# Nanobody substitutions against an RlpA-like barrel protein

The binder, a nanobody, covers a patch of strands and loops on an RlpA-like double-psi beta-barrel domain-containing protein from grasses (Poaceae). This surface mixes several valines with a histidine, an aspartate and other polar side chains.

Target sequence: MAKAKTAIVIVILALLQVSWATARKHGGGSGGTPAVMTVNGFEEGEEGGGAAACDGHFHSDDDLIVALSSQWYAGGKRCHKNIRITSVDTGRTVAAQVVDECDTHGGCKNNVVDSSRAVWKKLGLDTNVGVVHITWSDA

Starting binder: QVQLQESGGGLVQPGGSLRLSCAASGSIFSTLSFGWYRQAPGKQRELVAAITSRGKTAYADSVKGRFTISRDNAKNTVYLQMNSLKPEDTAVYYCTAIDITKGALYWGQGTQVTVSS

Structure prediction before any mutation:
């Protein structure tokens, strides 16, 4: 009686683990919007443009921060909100604060998360690669 | 230098299926990550599926469970299997590639998918 109940519980847990792993393989999870992540400089004098759109200030590239494509920037509605970024290739994740717009009228592509080198480092990614697939969600 | 050629678009009834193909040339296929974008008339482009060089995938919520991206390294081809198609899936679909050794993003010419209601 007790050994049979224990065996059923172990089998159920093993099946749930397999199902979870399979779902991860198929979908990369359900909690993220796919995007292309690029590298941006947020400090004065860098090629990342002028001061950040959310607050009119420059920011340190050592901060966990991003600029979002205009449709996701949403006219500033995401300013100072956190997003969660996940590398599609590795599954590593990091939270980052929205401070800027990647202006799609000024050369940015749709579906871009333009992030600091600190975000790349936290994800274990080499900034010399410069472009990778990620997913993101509101944090 | 990476060249992408899409095929498999067309007209299909709601609830139907299509498989898009993207043949890649001009670089080592195994170093490329791929995406499928779509753009409906009057709408912004949307990245709906991505597959990395190691075969990891991601999907937009609007297509999850209905679309499957895959790659066949022997044929240098990426696929988008689209099932349970809806009128809102009507768009031009673009294959894209990232060459992670060069940090470059490449685009195909697009193929039309029309789901008539």
């Amino acid at each position: 009686m007790a050994k049979a109940k224990t065996a059923i519980v172990i089998v159920i847990l093993a099946l749930l683990q397999v199902s979870w792993a399979t779902a991860r393989k198929h979908g990369g999870g359900s909690g993220g919007t796919p995007a292309v992540m690029t590298v941006n400089g947020f400090e004065e004098g860098e090629e990342g443009g002028g001061a950040a759109a959310c607050d009119g200030h420059f920011h340190s590239d050592d901060d966990l921060i991003v600029a979002l494509s205009s449709q996701w920037y949403a006219g500033g509605k995401r300013c100072h909100k956190n997003i969660r970024i996940t590398s599609v290739d590795t599954g590593r994740t990091v939270a980052a604060q929205v401070v800027d717009e990647c202006d799609t009228h000024g050369g940015c592509k749709n579906n871009v998360v333009d992030s600091s080198r600190a975000v790349w480092k936290k994800l274990g990614l080499d900034t010399n690669v410069g472009v990778v697939h990620i997913t993101w969600s509101d944090a | 230098q990476v060249q992408l050629q899409e095929s498999g678009g067309g007209l299909v009834q709601p609830g139907g299926s299509l498989r898009l193909s993207c043949a890649a040339s001009g670089s080592i296929f195994s170093t490329l990550s791929f995406g499928w974008y779509r753009q409906a008339p009057g709408k912004q482009r949307e990245l709906v599926a991505a597959i990395t060089s190691r075969g990891k995938t991601a999907y937009a919520d609007s297509v999850k469970g209905r679309f499957t991206i895959s790659r066949d390294n022997a044929k240098n081809t990426v696929y988008l299997q689209m099932n349970s198609l809806k009128p809102e899936d009507t768009a031009v679909y673009y294959c894209t590639a990232i060459d992670i050794t060069k940090g470059a993003l490449y685009w195909g010419q697009g193929t039309q998918v029309t789901v008539s209601s």

Numbering runs sequentially along each chain, without an antibody scheme. At the start, the binder's CDR3 loop rests Ile98 on target Val36, Val131, Val132 and His133. CDR2 covers target Val88, Asp89 and His133, while the framework's partners include target Pro34, Ala35 and Asn111.

None of these binders has been made or assayed; all structures and outcomes are computed. Each mutant is built from and compared with the parent, the best design so far.

## 1. I98M

The predicted verdict on I98M is a greatly impaired binder. The parent's Ile98 sits against target Val36, Val131, Val132 and His133, but the mutant has no reliable bound arrangement. Methionine is also nonpolar, so this patch may need a more compact, branched shape.

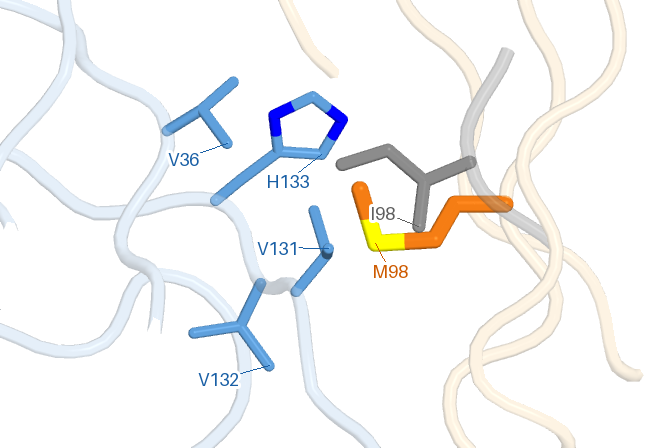
I98M, with the old side chain in gray, the new one in orange and target Val36, Val131, Val132 and His133 in blue. Only one of the repeated predictions is pictured each time, with dashes for its possible hydrogen bonds; the discussion ignores those that don't recur across predictions.

## 2. S33L

Within CDR1, S33L sharply decreases predicted affinity. Binder Ser33 only grazes target His133, and with leucine the nanobody cannot be placed with confidence. A bulky side chain unable to hydrogen-bond may be a poor neighbor for this side of the histidine.

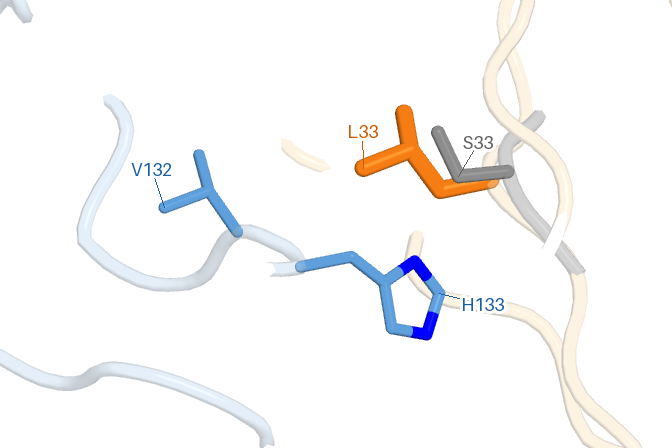
S33L overlaid on the parent's pose, beside target Val132 and His133.

## 3. I98N

Modelled engagement of the target by the I98N mutant wanes steeply. Isoleucine's fit against the target's valine cluster and His133 gives way to an uncertain pose. Burying a polar amide among valines probably costs hydrogen bonds to water that the site cannot replace.

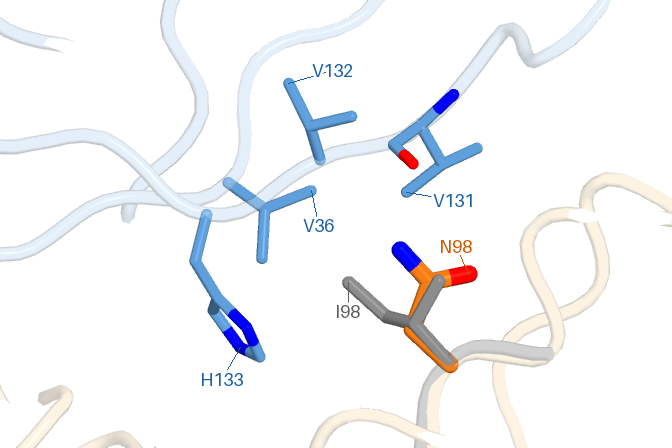
I98N on the parent's pose, with target Val36, Val131, Val132 and His133.

## 4. K56G and A58V

K56G with A58V in CDR2 greatly weakens predicted binding. In the parent, Lys56 lies against target Val88 and Asp89, and Ala58 against Val88; the mutant yields no convincing complex. Glycine removes a packing surface and valine may crowd a close fit, but their effects cannot be separated.

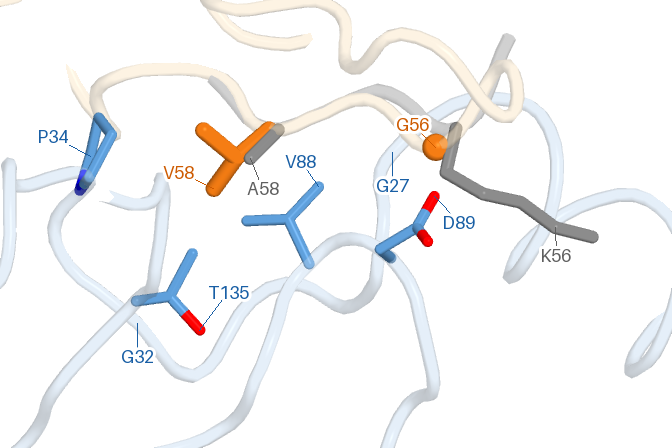
K56G and A58V on the parent's pose, near target Pro34, Val88, Asp89 and Thr135.

## 5. L105E

L105E in CDR3 is expected to improve binding. Binder Leu105 has no stable partner on the target, whereas Glu105 forms a salt bridge with target Lys109. Pairing opposite charges apparently outweighs the loss of packing between binder Gln44 and target Gln71. This mutant becomes the parent.

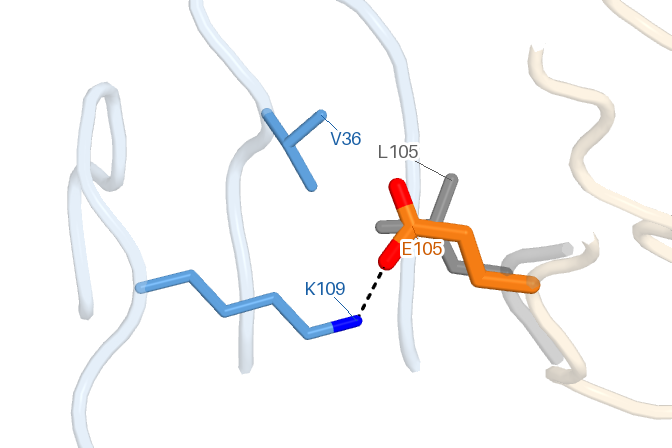
L105E with target Val36 and Lys109.

## 6. A50S and K56H

For A50S with K56H, the computed verdict is a much poorer binder. The parent's Ala50 meets target His133 and its Lys56 meets Val88 and Asp89, but the mutant's placement is unreliable. The added hydroxyl may fit badly, or histidine may lack lysine's reach and positive charge beside the aspartate.

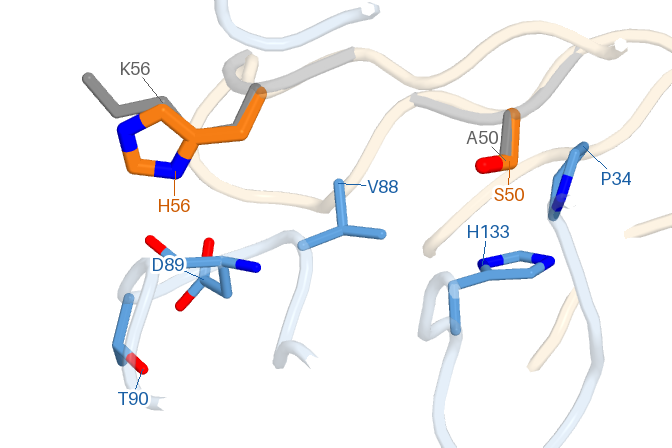
A50S and K56H on the parent's pose, near target Val88, Asp89 and His133.

## 7. T52L and A58G

Within CDR2, T52L with A58G strongly decreases predicted affinity. Binder Thr52 nestles against target Val88 and Asp89 and hydrogen-bonds to the latter, while binder Ala58 adjoins Val88. No dependable pose emerges for the mutant. Leucine cannot make threonine's hydroxyl bond and glycine lacks alanine's methyl group, so either could be responsible.

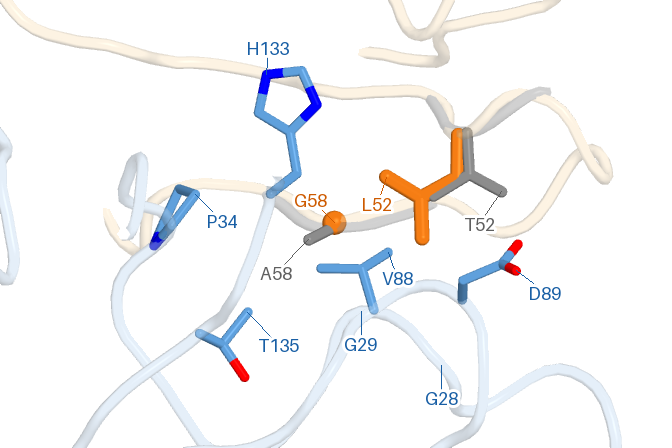
T52L and A58G on the parent's pose, near target Pro34, Val88, Asp89 and His133.

## 8. I100L and T101S

With I100L and T101S in CDR3, predicted engagement persists about unchanged. Binder Ile100 skims target Val129 and Val131, and Leu100 settles more firmly on Val129, without evident benefit. Neither residue at binder position 101 holds a lasting contact. The parent stays.

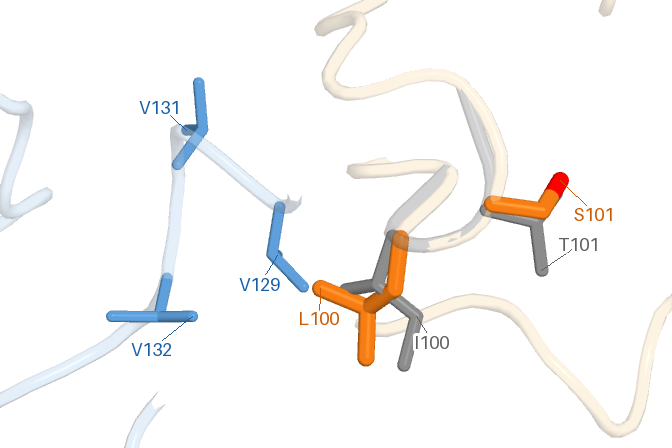
I100L and T101S with target Val129, Val131 and Val132.

## 9. I100Q

I100Q leaves predicted binding essentially as is. Glutamine replaces isoleucine's glancing contacts with packing against target Val129. The position seems to tolerate both polar and nonpolar side chains, perhaps because it is partly exposed. The substitution is not adopted here.

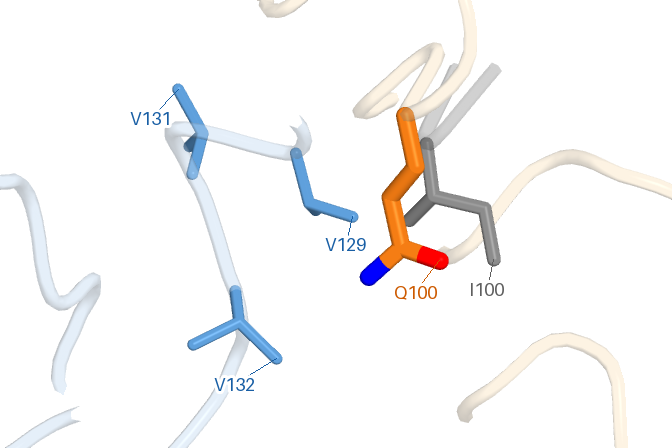
I100Q with target Val129, Val131 and Val132.

## 10. G35Y and R54T

G35Y with R54T is expected to impair binding severely. Binder Gly35 in CDR1 just reaches target His133, while Arg54 in CDR2 holds target Asp89 through packing, a salt bridge and a hydrogen bond to its backbone. The mutant's pose is unresolved. Tyrosine may not fit in glycine's space, and threonine lacks arginine's length and charge.

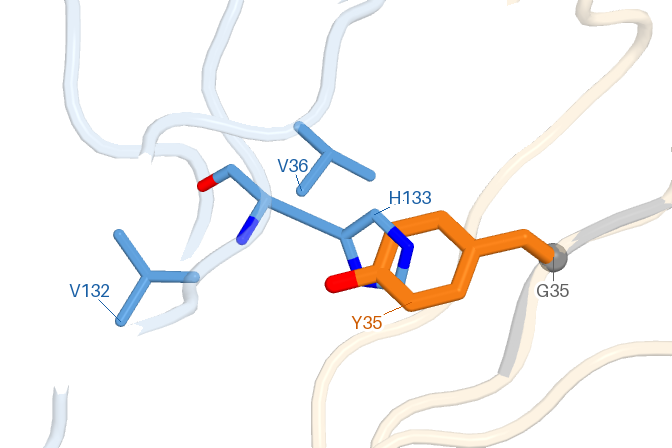
G35Y on the parent's pose, with target Val36, Val132 and His133.

## 11. I98L and I100Q

For I98L with I100Q, the predicted verdict is an improved binder. In this parent, Ile98 contacts target Val36, Val131 and His133; Leu98 keeps these and adds Val132. Binder Gln100 presses on target Val129 and Val131, which Ile100 only brushed, and hydrogen-bonds to the Val131 backbone.

Since I100Q alone is neutral, leucine appears to make the difference, either through its own fit or by helping to position the glutamine. Both substitutions carry forward.

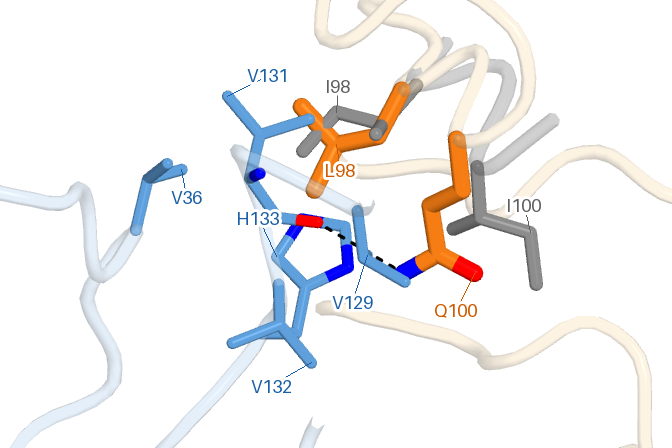
I98L and I100Q with target Val36, Val129, Val131, Val132 and His133.

## 12. D99M and Q100P

Within CDR3, D99M with Q100P greatly decreases computed affinity. Binder residue 99 trades a faint contact with target Val131 for one with Val129. Pro100 loses glutamine's packing and hydrogen bond, merely grazing target Asn128 and Val129.

Farther away, binder Arg45 loses its backbone hydrogen bond to target Asn111, binder Leu47 its packing there, and binder Arg54 its bond to the target Asp89 backbone. Proline may reshape the loop and shift the whole nanobody, though D99M could contribute.

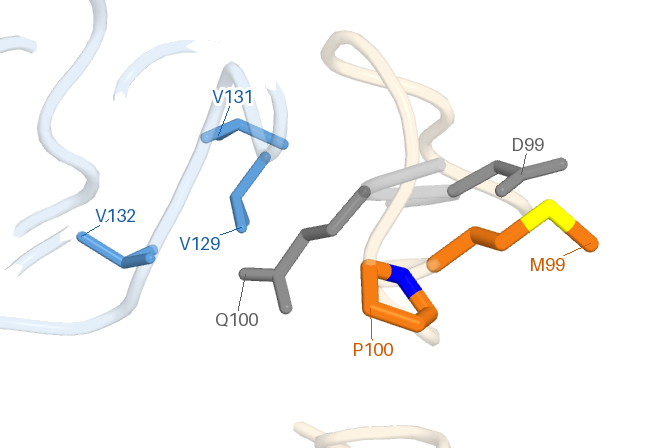
D99M and Q100P with target Val129, Val131 and Val132.

## 13. F34L and R54K

With F34L and R54K, modelled engagement holds roughly steady. Binder residue 34 in CDR1 stays in marginal contact with target His133. Lys54 still leans on target Asp89 but lacks arginine's salt bridge and hydrogen bond, while binder Ser33 gains a hydrogen bond to His133. Either these changes offset each other or arginine's bonds are dispensable. The parent is retained.

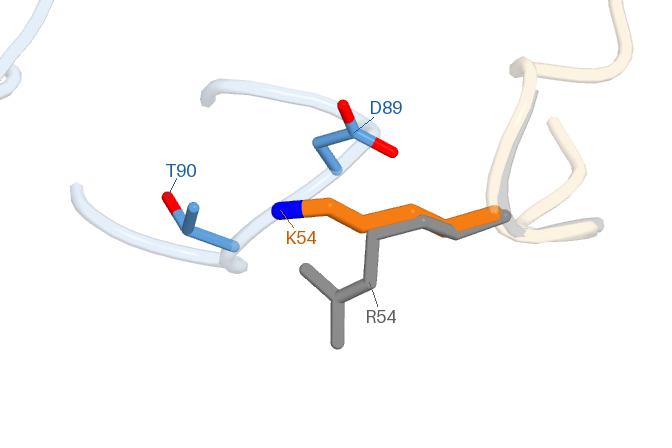
R54K with target Asp89 and Thr90.

## 14. I51N and T57I

I51N with T57I in CDR2 weakens predicted binding. Asn51 loses isoleucine's slight contact with target His133, and binder residue 57 remains at the fringe of target Val88. Binder Leu47 stops packing against target Asn111, and binder Arg54 loses its salt bridge and hydrogen bond to target Asp89. Mutant 13 tolerates losing those bonds, so the cause may be a broader disturbance of CDR2.

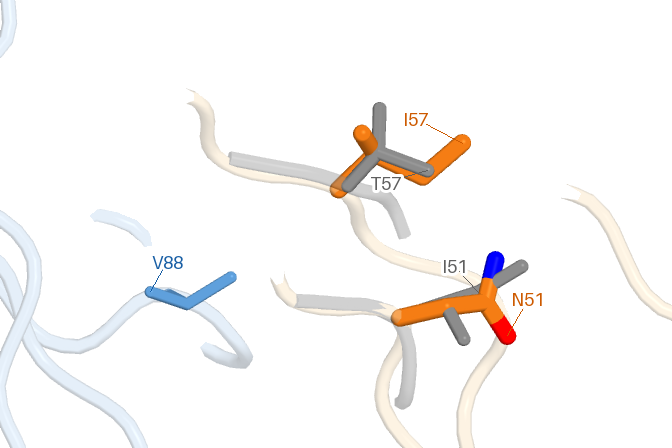
I51N and T57I near target Val88, with the parent overlaid on the mutant's pose.

## 15. F34L and L98I

F34L with the reversion L98I is expected to impair binding. Both positions keep their target partners, and binder Ser33 even gains a hydrogen bond to target His133, so the contacts do not explain the decline. F34L is tolerated alongside R54K, which suggests, as mutant 11 does, that leucine suits position 98 better than isoleucine.

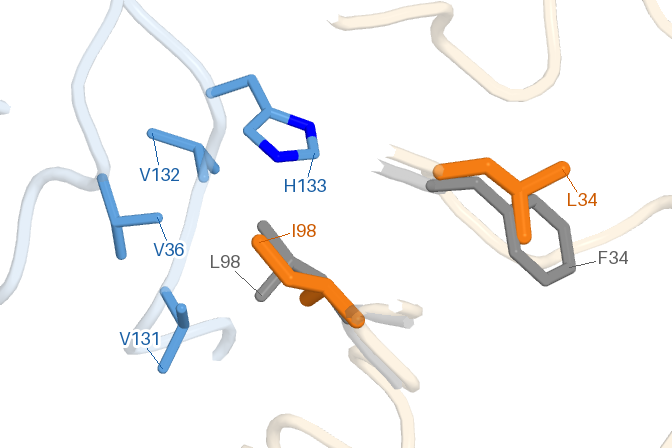
F34L and L98I with target Val36, Val131, Val132 and His133.

## 16. S33E and G103H

For S33E with G103H, the computed verdict is a better binder. Where Ser33 hardly reaches target His133, Glu33 hydrogen-bonds to both its side chain and its backbone. Binder Gly103 skims target Val129, Gly130 and Val131, whereas His103 rests on Gly130 and hydrogen-bonds to the backbone of target Asn128. In the framework, Gln44 moves from target Asn110 to Gln71, and Leu47 loses its packing against target Asn111.

Longer polar side chains seem to bridge gaps that the small ones leave open, although neither substitution can be credited alone. Both enter the parent.

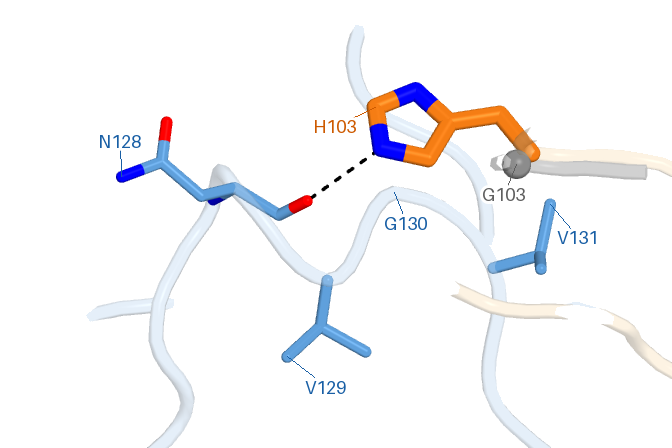
G103H beside target Asn128, Val129, Gly130 and Val131, with the parent overlaid on the mutant's pose.

## 17. Y59F

Within CDR2, Y59F does not appreciably alter predicted affinity. Either ring lightly touches target Gly32 and Pro34, so the hydroxyl seems unimportant. Binder His103 gains packing with target Val129, while binder Gln44 loses it with target Gln71. The parent stays.

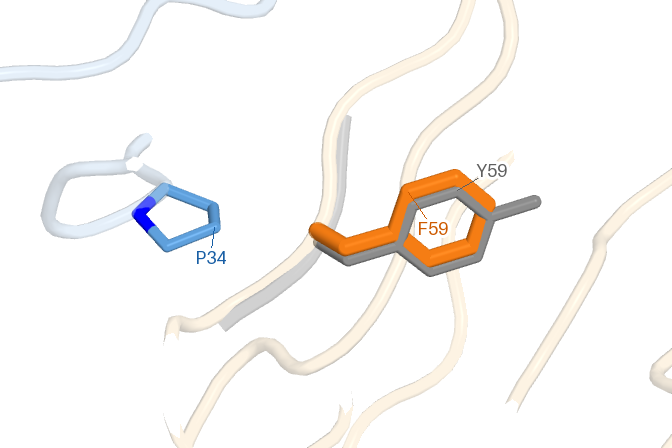
Y59F beside target Pro34.

## What the target wants

The best design is mutant 16, which carries S33E, I98L, I100Q, G103H and L105E. It is predicted to bind far better than the starting nanobody, with a confidently modelled interface.

Final binder: QVQLQESGGGLVQPGGSLRLSCAASGSIFSTLEFGWYRQAPGKQRELVAAITSRGKTAYADSVKGRFTISRDNAKNTVYLQMNSLKPEDTAVYYCTALDQTKHAEYWGQGTQVTVSS

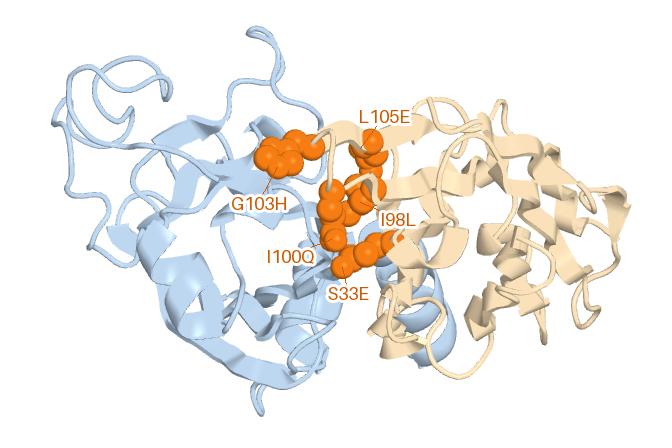
The final complex, with the target in pale blue, the binder in pale orange and side chains that differ from the start as orange spheres.

The predictions favor a branched hydrophobic residue, preferably leucine, at binder position 98 against target Val36, Val131, Val132 and His133. Around it, they favor polar binder side chains long enough to reach a partner: Glu105 for target Lys109 and, tested as a pair, Glu33 for target His133 and His103 for the target Asn128 backbone. Binder position 100 is more permissive, with glutamine able to bond to the target Val131 backbone.

In CDR2, the predictions favor keeping small Ala50 against target His133, and Thr52, Lys56, Ala58 and a positive residue at 54 around target Val88 and Asp89, though this evidence comes from paired substitutions. Framework contacts with target Pro34, Ala35 and Asn111 complete the interface but are not probed directly.

The clearest binder choices to avoid are methionine or asparagine at 98 and leucine at 33. Paired substitutions also cast doubt on tyrosine at 35, proline at 100, and changes to the size or polarity of CDR2's closely packed residues.